Substitutions in a minibinder against a Bet v I/major latex protein

The target is a Bet v I/major latex protein domain-containing protein from Brassicaceae, and the sequence used here may be one domain of it. The site is mostly helical, with aromatic and aliphatic side chains lying among many acidic ones.

Target sequence: MEALYGVSSGNFDIKSPADKFFTSFTDDIDSTFDIISKEKITESVGWEKRTVTLNMCGNLVSDSYNTFKATITVTPKEDETDGSRVVWTVEYEKIRHDIGDPMWIIDILINYLKETDEYLCM

Starting minibinder, 90 residues: SKEIFRRLIIRILKAQFEMMLEDPELFKAITEEDKKKLNELFEELEKNPNDVKKILEVFDILKKISKDFPEEAYIINKIYDLFIKFEKKN

Every structure and outcome described here is computed, and none rests on a binding measurement.

The starting binder meets the target through helices 1 and 5. On helix 1, Ile4, Phe5, Leu8 and Ile12 form a hydrophobic face, while Arg7 and Arg11 reach toward target glutamates. On helix 5, Ile75 and Lys78 lie against the target's Trp104. Substitutions always refer to the binder, and each candidate is built from and compared with the best design so far, initially the starting sequence.

Candidate 1, I4A, is predicted to be strongly deleterious. Ile4, near the beginning of helix 1, rests against the target's Tyr119, and with alanine there the binder has no reliable placement. A methyl group is probably too short to cover the aromatic ring as isoleucine does.

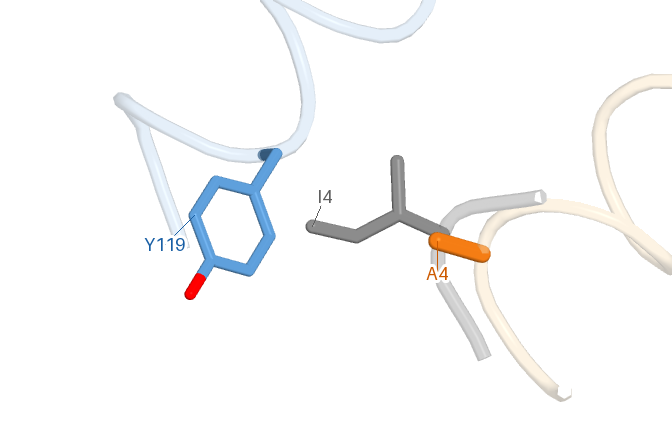
I4A beside target Tyr119, with the old side chain in gray, the new one in orange and the target in blue. In every panel, a dashed line is a polar contact in that particular model; the text counts only contacts that most of the models share.

Candidate 2 carries K78M and is predicted to be strongly deleterious. Lys78 on helix 5 lies against the target's Leu60 and Trp104, forms a salt bridge with its Asp63 and donates a hydrogen bond to the backbone of its Asn59. Methionine keeps a long, flexible chain but lacks the charged tip, which may be why the modelled complex becomes uncertain.

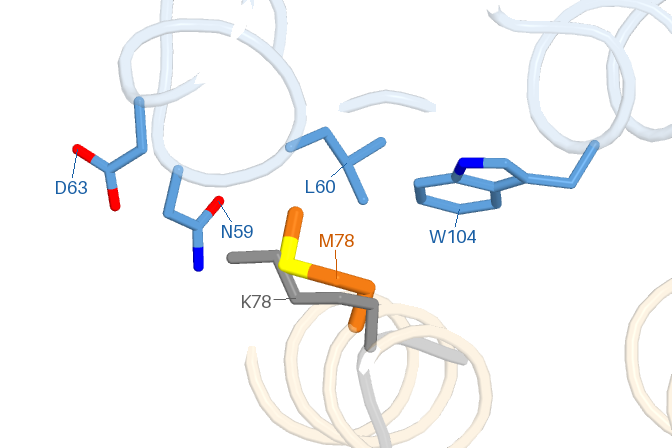
K78M with target Asn59, Leu60, Asp63 and Trp104.

For candidate 3, I75L, the predicted effect is strongly deleterious. Ile75 on helix 5 touches the target's Trp104, and the leucine variant cannot be placed with confidence. The two side chains are alike in size and hydrophobicity, so the difference may lie in how their branching fits the indole ring.

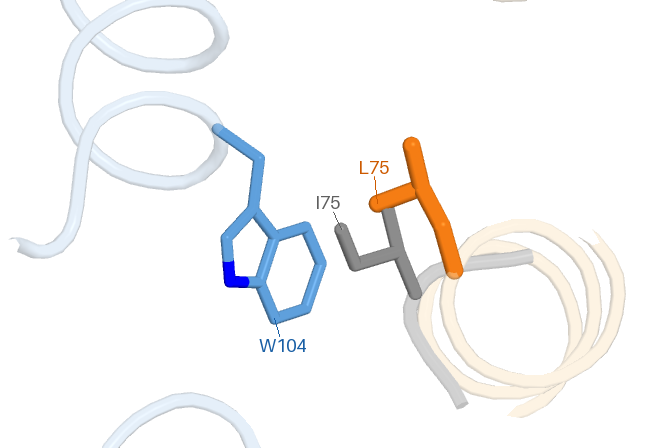
I75L next to target Trp104.

Candidate 4 introduces K78F, which is predicted to be strongly deleterious. A phenyl ring could in principle lie against the target's Leu60 and Trp104, but no dependable complex emerges. Like methionine, it cannot replace lysine's polar bonds to the target's Asn59 and Asp63, suggesting that hydrophobic contact alone is insufficient here in the starting design.

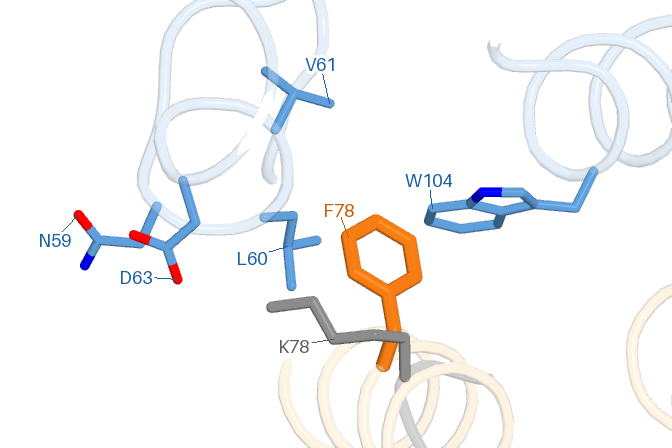
K78F among target Asn59, Leu60, Val61, Asp63 and Trp104.

Candidate 5, R7H/K89R, is predicted to be strongly deleterious. Arg7 on helix 1 forms salt bridges with the target's Glu115 and Glu118, whereas Lys89, in the binder's terminal loop, only grazes the target's Ser31 and Ile35. The variant's position on the target is unresolved. The shorter, mostly uncharged histidine is a plausible cause, although neither substitution is tested alone.

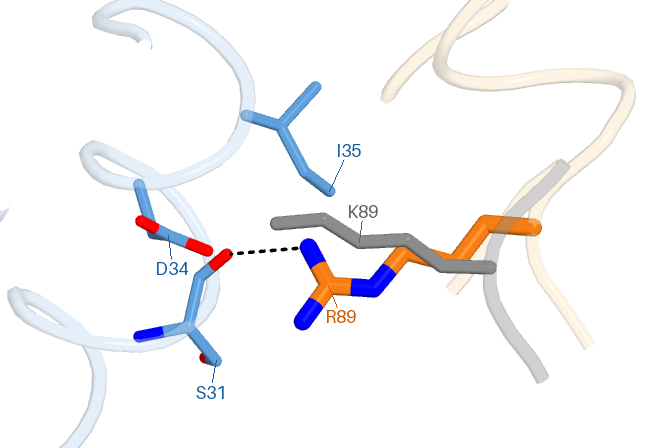
K89R near target Ser31, Asp34 and Ile35.

In candidate 6, R11K/I12E is predicted to be deleterious. On helix 1, Arg11 lies along the target's Asn111 and Glu115 and pairs with its Glu115 and Glu118, while Ile12 meets the target's Ile108. No trustworthy arrangement is found for the variant. Lysine keeps the charge but loses the broad guanidinium group, and glutamate puts a charge against a hydrophobic residue, so either could contribute.

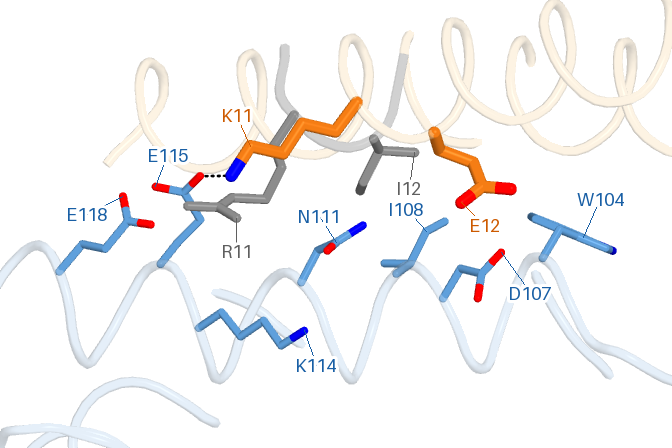
R11K/I12E with target residues including Ile108, Asn111, Glu115 and Glu118.

Candidate 7, L8V, is predicted to be neutral. Leu8 on helix 1 contacts the target's Asn111 and Tyr112, and valine keeps both while adding Ile108 and Glu115. The binder's Ile4 also reaches target Tyr112, and its Ile12 reaches target Asp107. A smaller side chain seems to be tolerated, but the added contacts bring no clear advantage and valine is not kept.

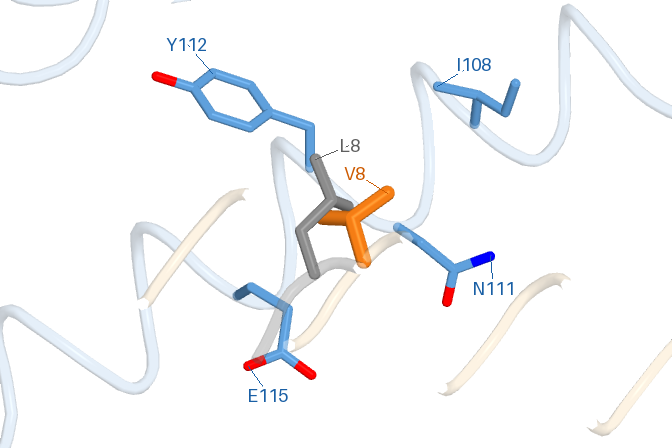
L8V with target Ile108, Asn111, Tyr112 and Glu115.

With R7W, candidate 8 is predicted to be strongly deleterious. Tryptophan cannot form the salt bridges that Arg7 makes with the target's Glu115 and Glu118, and the binder loses its well-defined placement. Together with the histidine variant, this suggests that the acidic patch prefers a flexible, positive side chain to a ring.

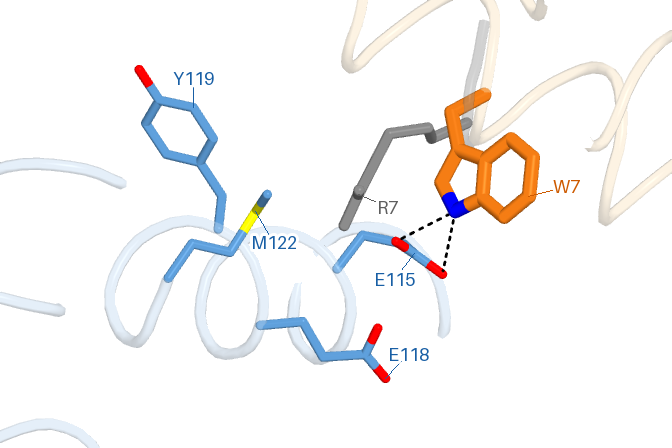
R7W facing target Glu115, Glu118, Tyr119 and Met122.

Candidate 9 makes the substitution Y74A, predicted to be deleterious. Tyr74 on helix 5 only brushes the target's Asp63, Ser64 and Trp104. Alanine has no consistent contact with the target, although the binder's Lys89 now settles against target Ser31. These small changes in contact do not readily explain the loss.

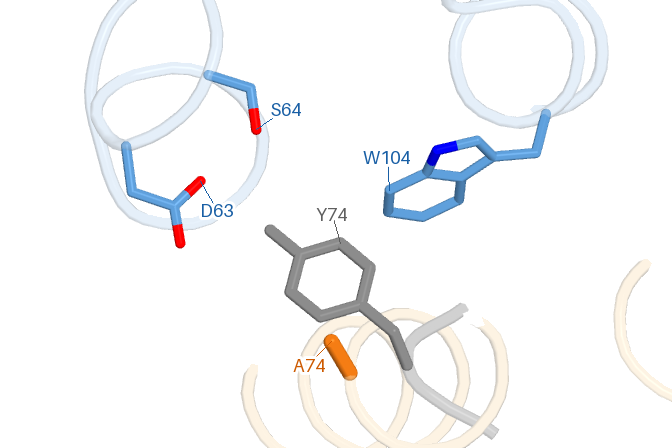
Y74A near target Asp63, Ser64 and Trp104.

The prediction for candidate 10, A73S, is neutral. Neither alanine nor serine at this helix 5 position has a lasting contact with the target, which probably accounts for the tolerance. The binder's Leu82 gains a contact with target Ile35, but the starting sequence remains the best design so far.

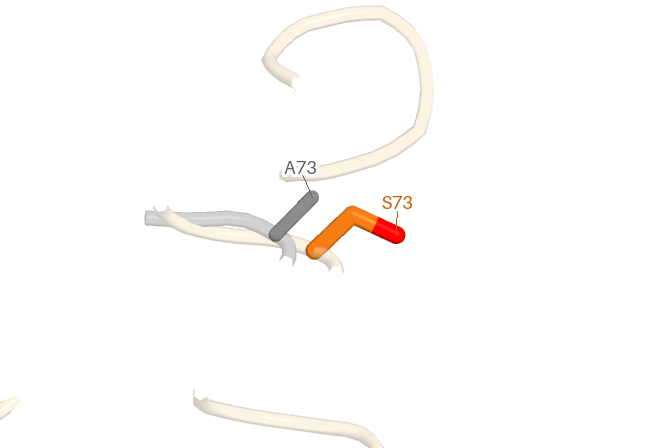
A73S, with no target residue close enough to be drawn.

Candidate 11, R11Y/A15L, is predicted to be strongly deleterious. Tyrosine removes the charge that Arg11 offers to the target's Glu115 and Glu118. Leucine adds bulk one turn further along helix 1, where Ala15 makes no regular contact. The resulting complex is too uncertain to show whether lost charge or crowding matters more.

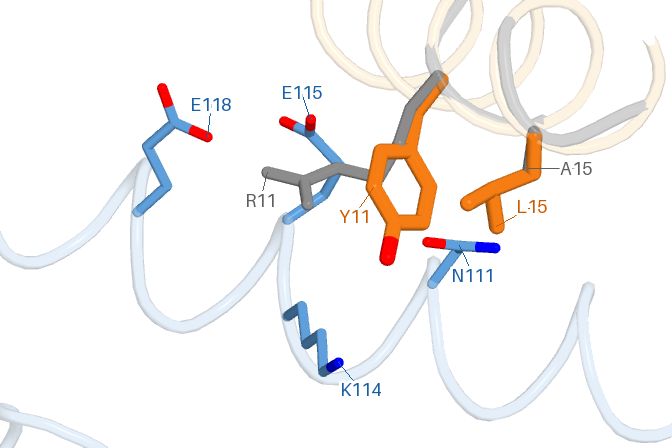
R11Y/A15L laid onto the earlier design's pose, with target Asn111, Lys114, Glu115 and Glu118.

For L8E/R11G, candidate 12, the prediction is strongly deleterious. The pair replaces the leucine lying against the target's Asn111 and Tyr112 and the arginine paired with its glutamates, and no convincing complex remains. Glutamate may be repelled by the acidic surface and glycine may loosen helix 1, but their effects cannot be separated.

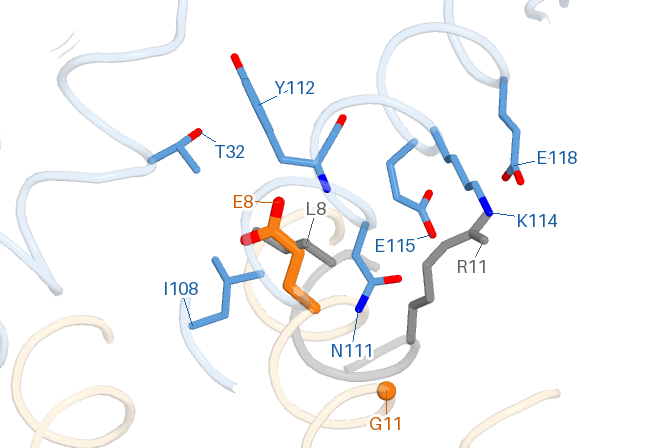
L8E/R11G with target residues including Asn111, Tyr112, Glu115 and Glu118.

Candidate 13 carries I75W/K89Y and is predicted to be strongly deleterious. Large rings replace both Ile75, against the target's Trp104, and Lys89, at the margin near its Ser31 and Ile35. The binder is not reliably positioned. Tryptophan may fit poorly at position 75, though the change at position 89 could also be responsible.

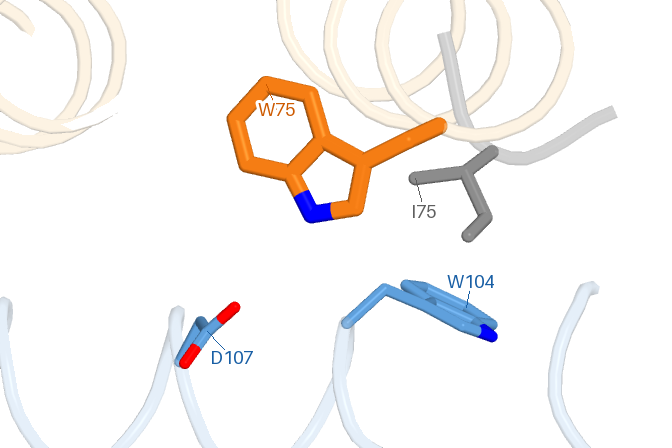
I75W beside target Trp104 and Asp107.

Candidate 14, R11L, is predicted to be strongly deleterious. Leucine can neither pair with nor hydrogen-bond to the target's Glu115 and Glu118, the partners of Arg11, and the binding mode becomes uncertain. This candidate isolates position 11 and suggests that a purely hydrophobic side chain is poorly suited to it.

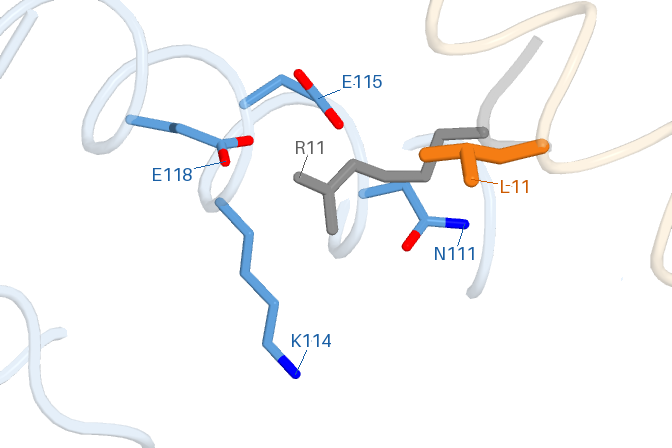
R11L with target Asn111, Lys114, Glu115 and Glu118.

In candidate 15, F5R/I75A is predicted to be strongly deleterious. Phe5 on helix 1 rests on the target's Thr32, and Ile75 on its Trp104. Introducing a charge at one and shortening the other plausibly disrupts hydrophobic contact on both helices, but there is no dependable structure from which to apportion the loss.

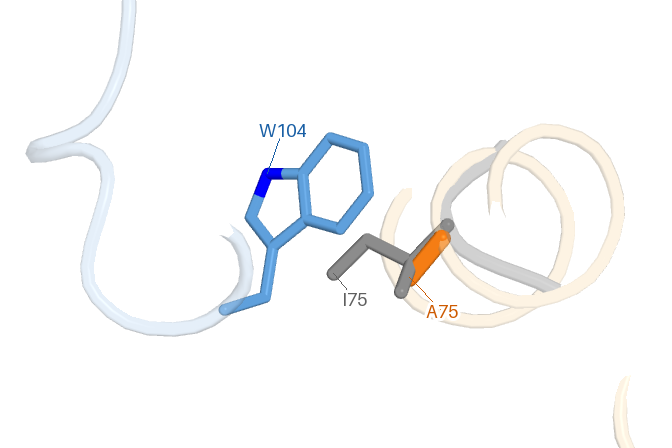
I75A laid onto the earlier design's pose, next to target Trp104.

Candidate 16, L8A/F86R, is predicted to be strongly beneficial. Ala8 retains leucine's contacts with the target's Asn111 and Tyr112. On helix 5, Phe86 only skims the target's Ser31, whereas Arg86 lies against it and forms a salt bridge with target Asp28. The binder's Ser1 gains a backbone hydrogen bond to that aspartate and its Ile4 adds target Tyr112 and Thr116, although its Arg7 loses the salt bridges to target Glu115 and Glu118.

Alanine may let helix 1 settle closer while arginine complements another acidic part of the site, but neither can be credited alone. Both are carried forward in the best design so far.

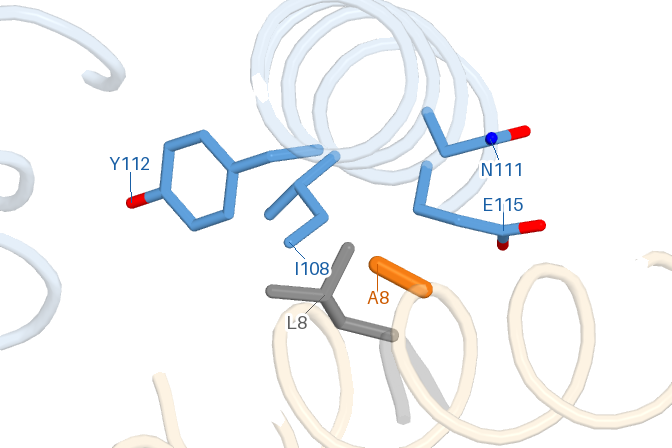
L8A with target Ile108, Asn111, Tyr112 and Glu115.

Candidate 17 adds I75Y, which is predicted to be beneficial. Where isoleucine touches only the target's Trp104, tyrosine spans its Met103, Trp104 and Asp107 and hydrogen-bonds to Asp107. Target Tyr112 gains a backbone hydrogen bond from the binder's Ser1 and a contact with its Phe5, and the binder's Ile79 meets target Ile108. In exchange, the binder's Arg7 leaves target Met122 and its Lys78 leaves target Asn59.

A ring tipped with a hydroxyl seems to suit this hydrophobic patch with an acidic edge. Leucine, tryptophan and alanine lack that combination, though they are tested only in the starting background. Tyr75 joins the best design so far.

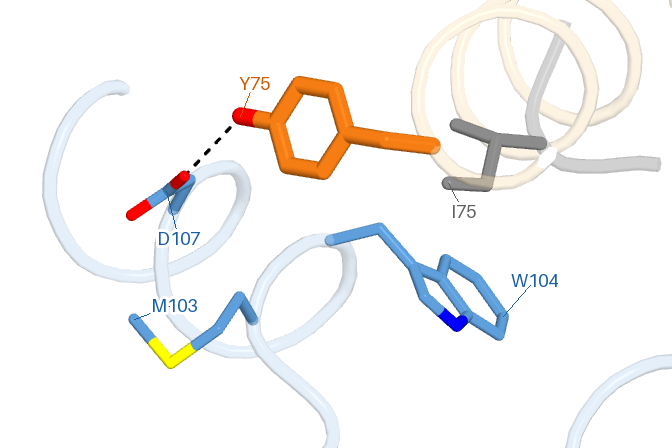
I75Y beside target Met103, Trp104 and Asp107.

For candidate 18, I4A/I79Y, the predicted effect is strongly deleterious. Ala4 keeps contact with the target's Tyr112 and Glu115 but loses its Thr116 and Tyr119. On helix 5, Tyr79 retains isoleucine's contacts with target Trp104 and Ile108 and hydrogen-bonds to target Asp107. Meanwhile the binder's Tyr75 loses its hold on that aspartate, and its Arg11 no longer lies against target Asn111. The tyrosines may compete for one partner, and candidate 1 suggests that I4A is costly in itself. Neither substitution is kept.

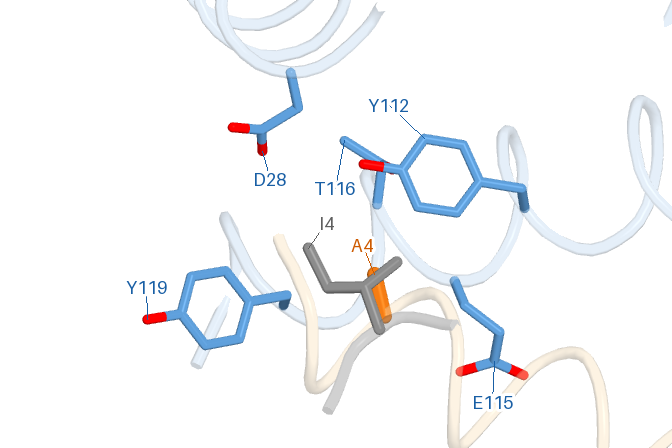
I4A with target Asp28, Tyr112, Glu115, Thr116 and Tyr119.

Candidate 19, R11N/K85E, is predicted to be neutral. Asn11 replaces arginine's salt bridges, and its contacts with target Asn111, with a hydrogen bond to target Glu115. On helix 5, Glu85 keeps lysine's contact with the target's Leu60 and adds its Ile35, and the binder's Asp81 also reaches Leu60. A polar side chain may suffice at position 11 in this background, or the helix 5 contacts may offset a loss. The pair is not carried forward.

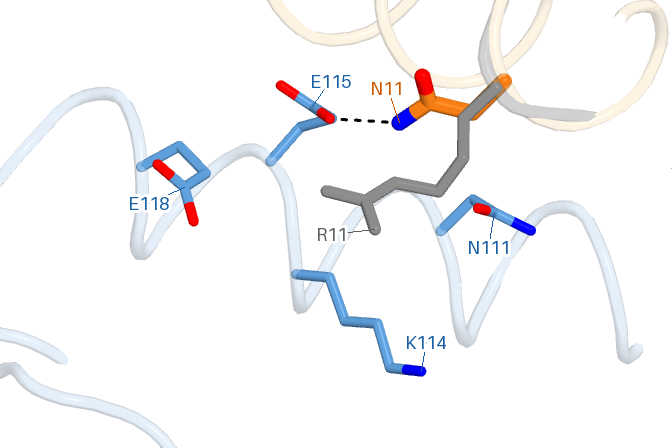
R11N with target Asn111, Lys114, Glu115 and Glu118.

The best design overall is candidate 17, which differs from the start by L8A/I75Y/F86R. Together these substitutions are predicted to be strongly beneficial, and the interface is modelled with confidence.

Final sequence: SKEIFRRAIIRILKAQFEMMLEDPELFKAITEEDKKKLNELFEELEKNPNDVKKILEVFDILKKISKDFPEEAYYINKIYDLFIKREKKN

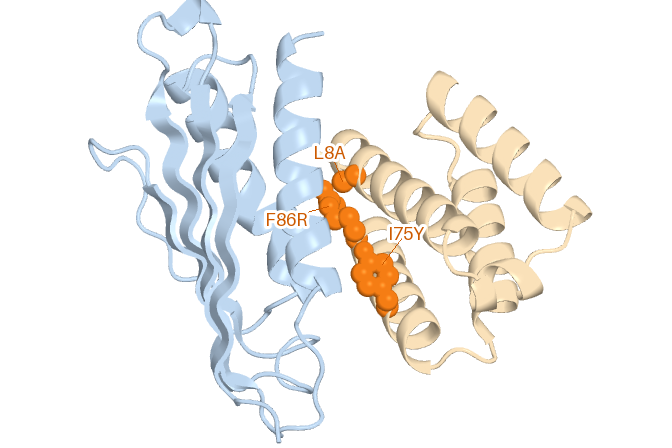
The whole final complex, with the target in pale blue, the binder in pale orange and the side chains that differ from the start as orange spheres.

Against this target, the predictions favor two binder helices that cover the hydrophobic side chains and offer polar partners to the surrounding acids. On helix 1, they favor a substantial hydrophobic residue at position 4, reaching the target's Tyr112 and Tyr119, with Phe5 and Ile12 continuing that face. Position 8 can be small and nonpolar. Arg7 and Arg11 both pair with the target's Glu115 and Glu118 in the final model, although asparagine at position 11 is tolerated alongside K85E.

On helix 5, the predictions favor tyrosine at position 75, against the target's Trp104 and Asp107, with Ile79 and Leu82 covering its Ile108. They also favor keeping Tyr74 and Lys78, which in the final model hydrogen-bond to target Ser64 and lie on target Trp104, respectively. Arginine at position 86 is favored in combination with Ala8, and ends up against target Ile35, hydrogen-bonded to the backbone of target Ser31. The changes to avoid, mostly judged in the starting background, are shortening Ile4 or Tyr74 to alanine, placing leucine at position 75, and exchanging Arg7, Arg11 or Lys78 for hydrophobic side chains.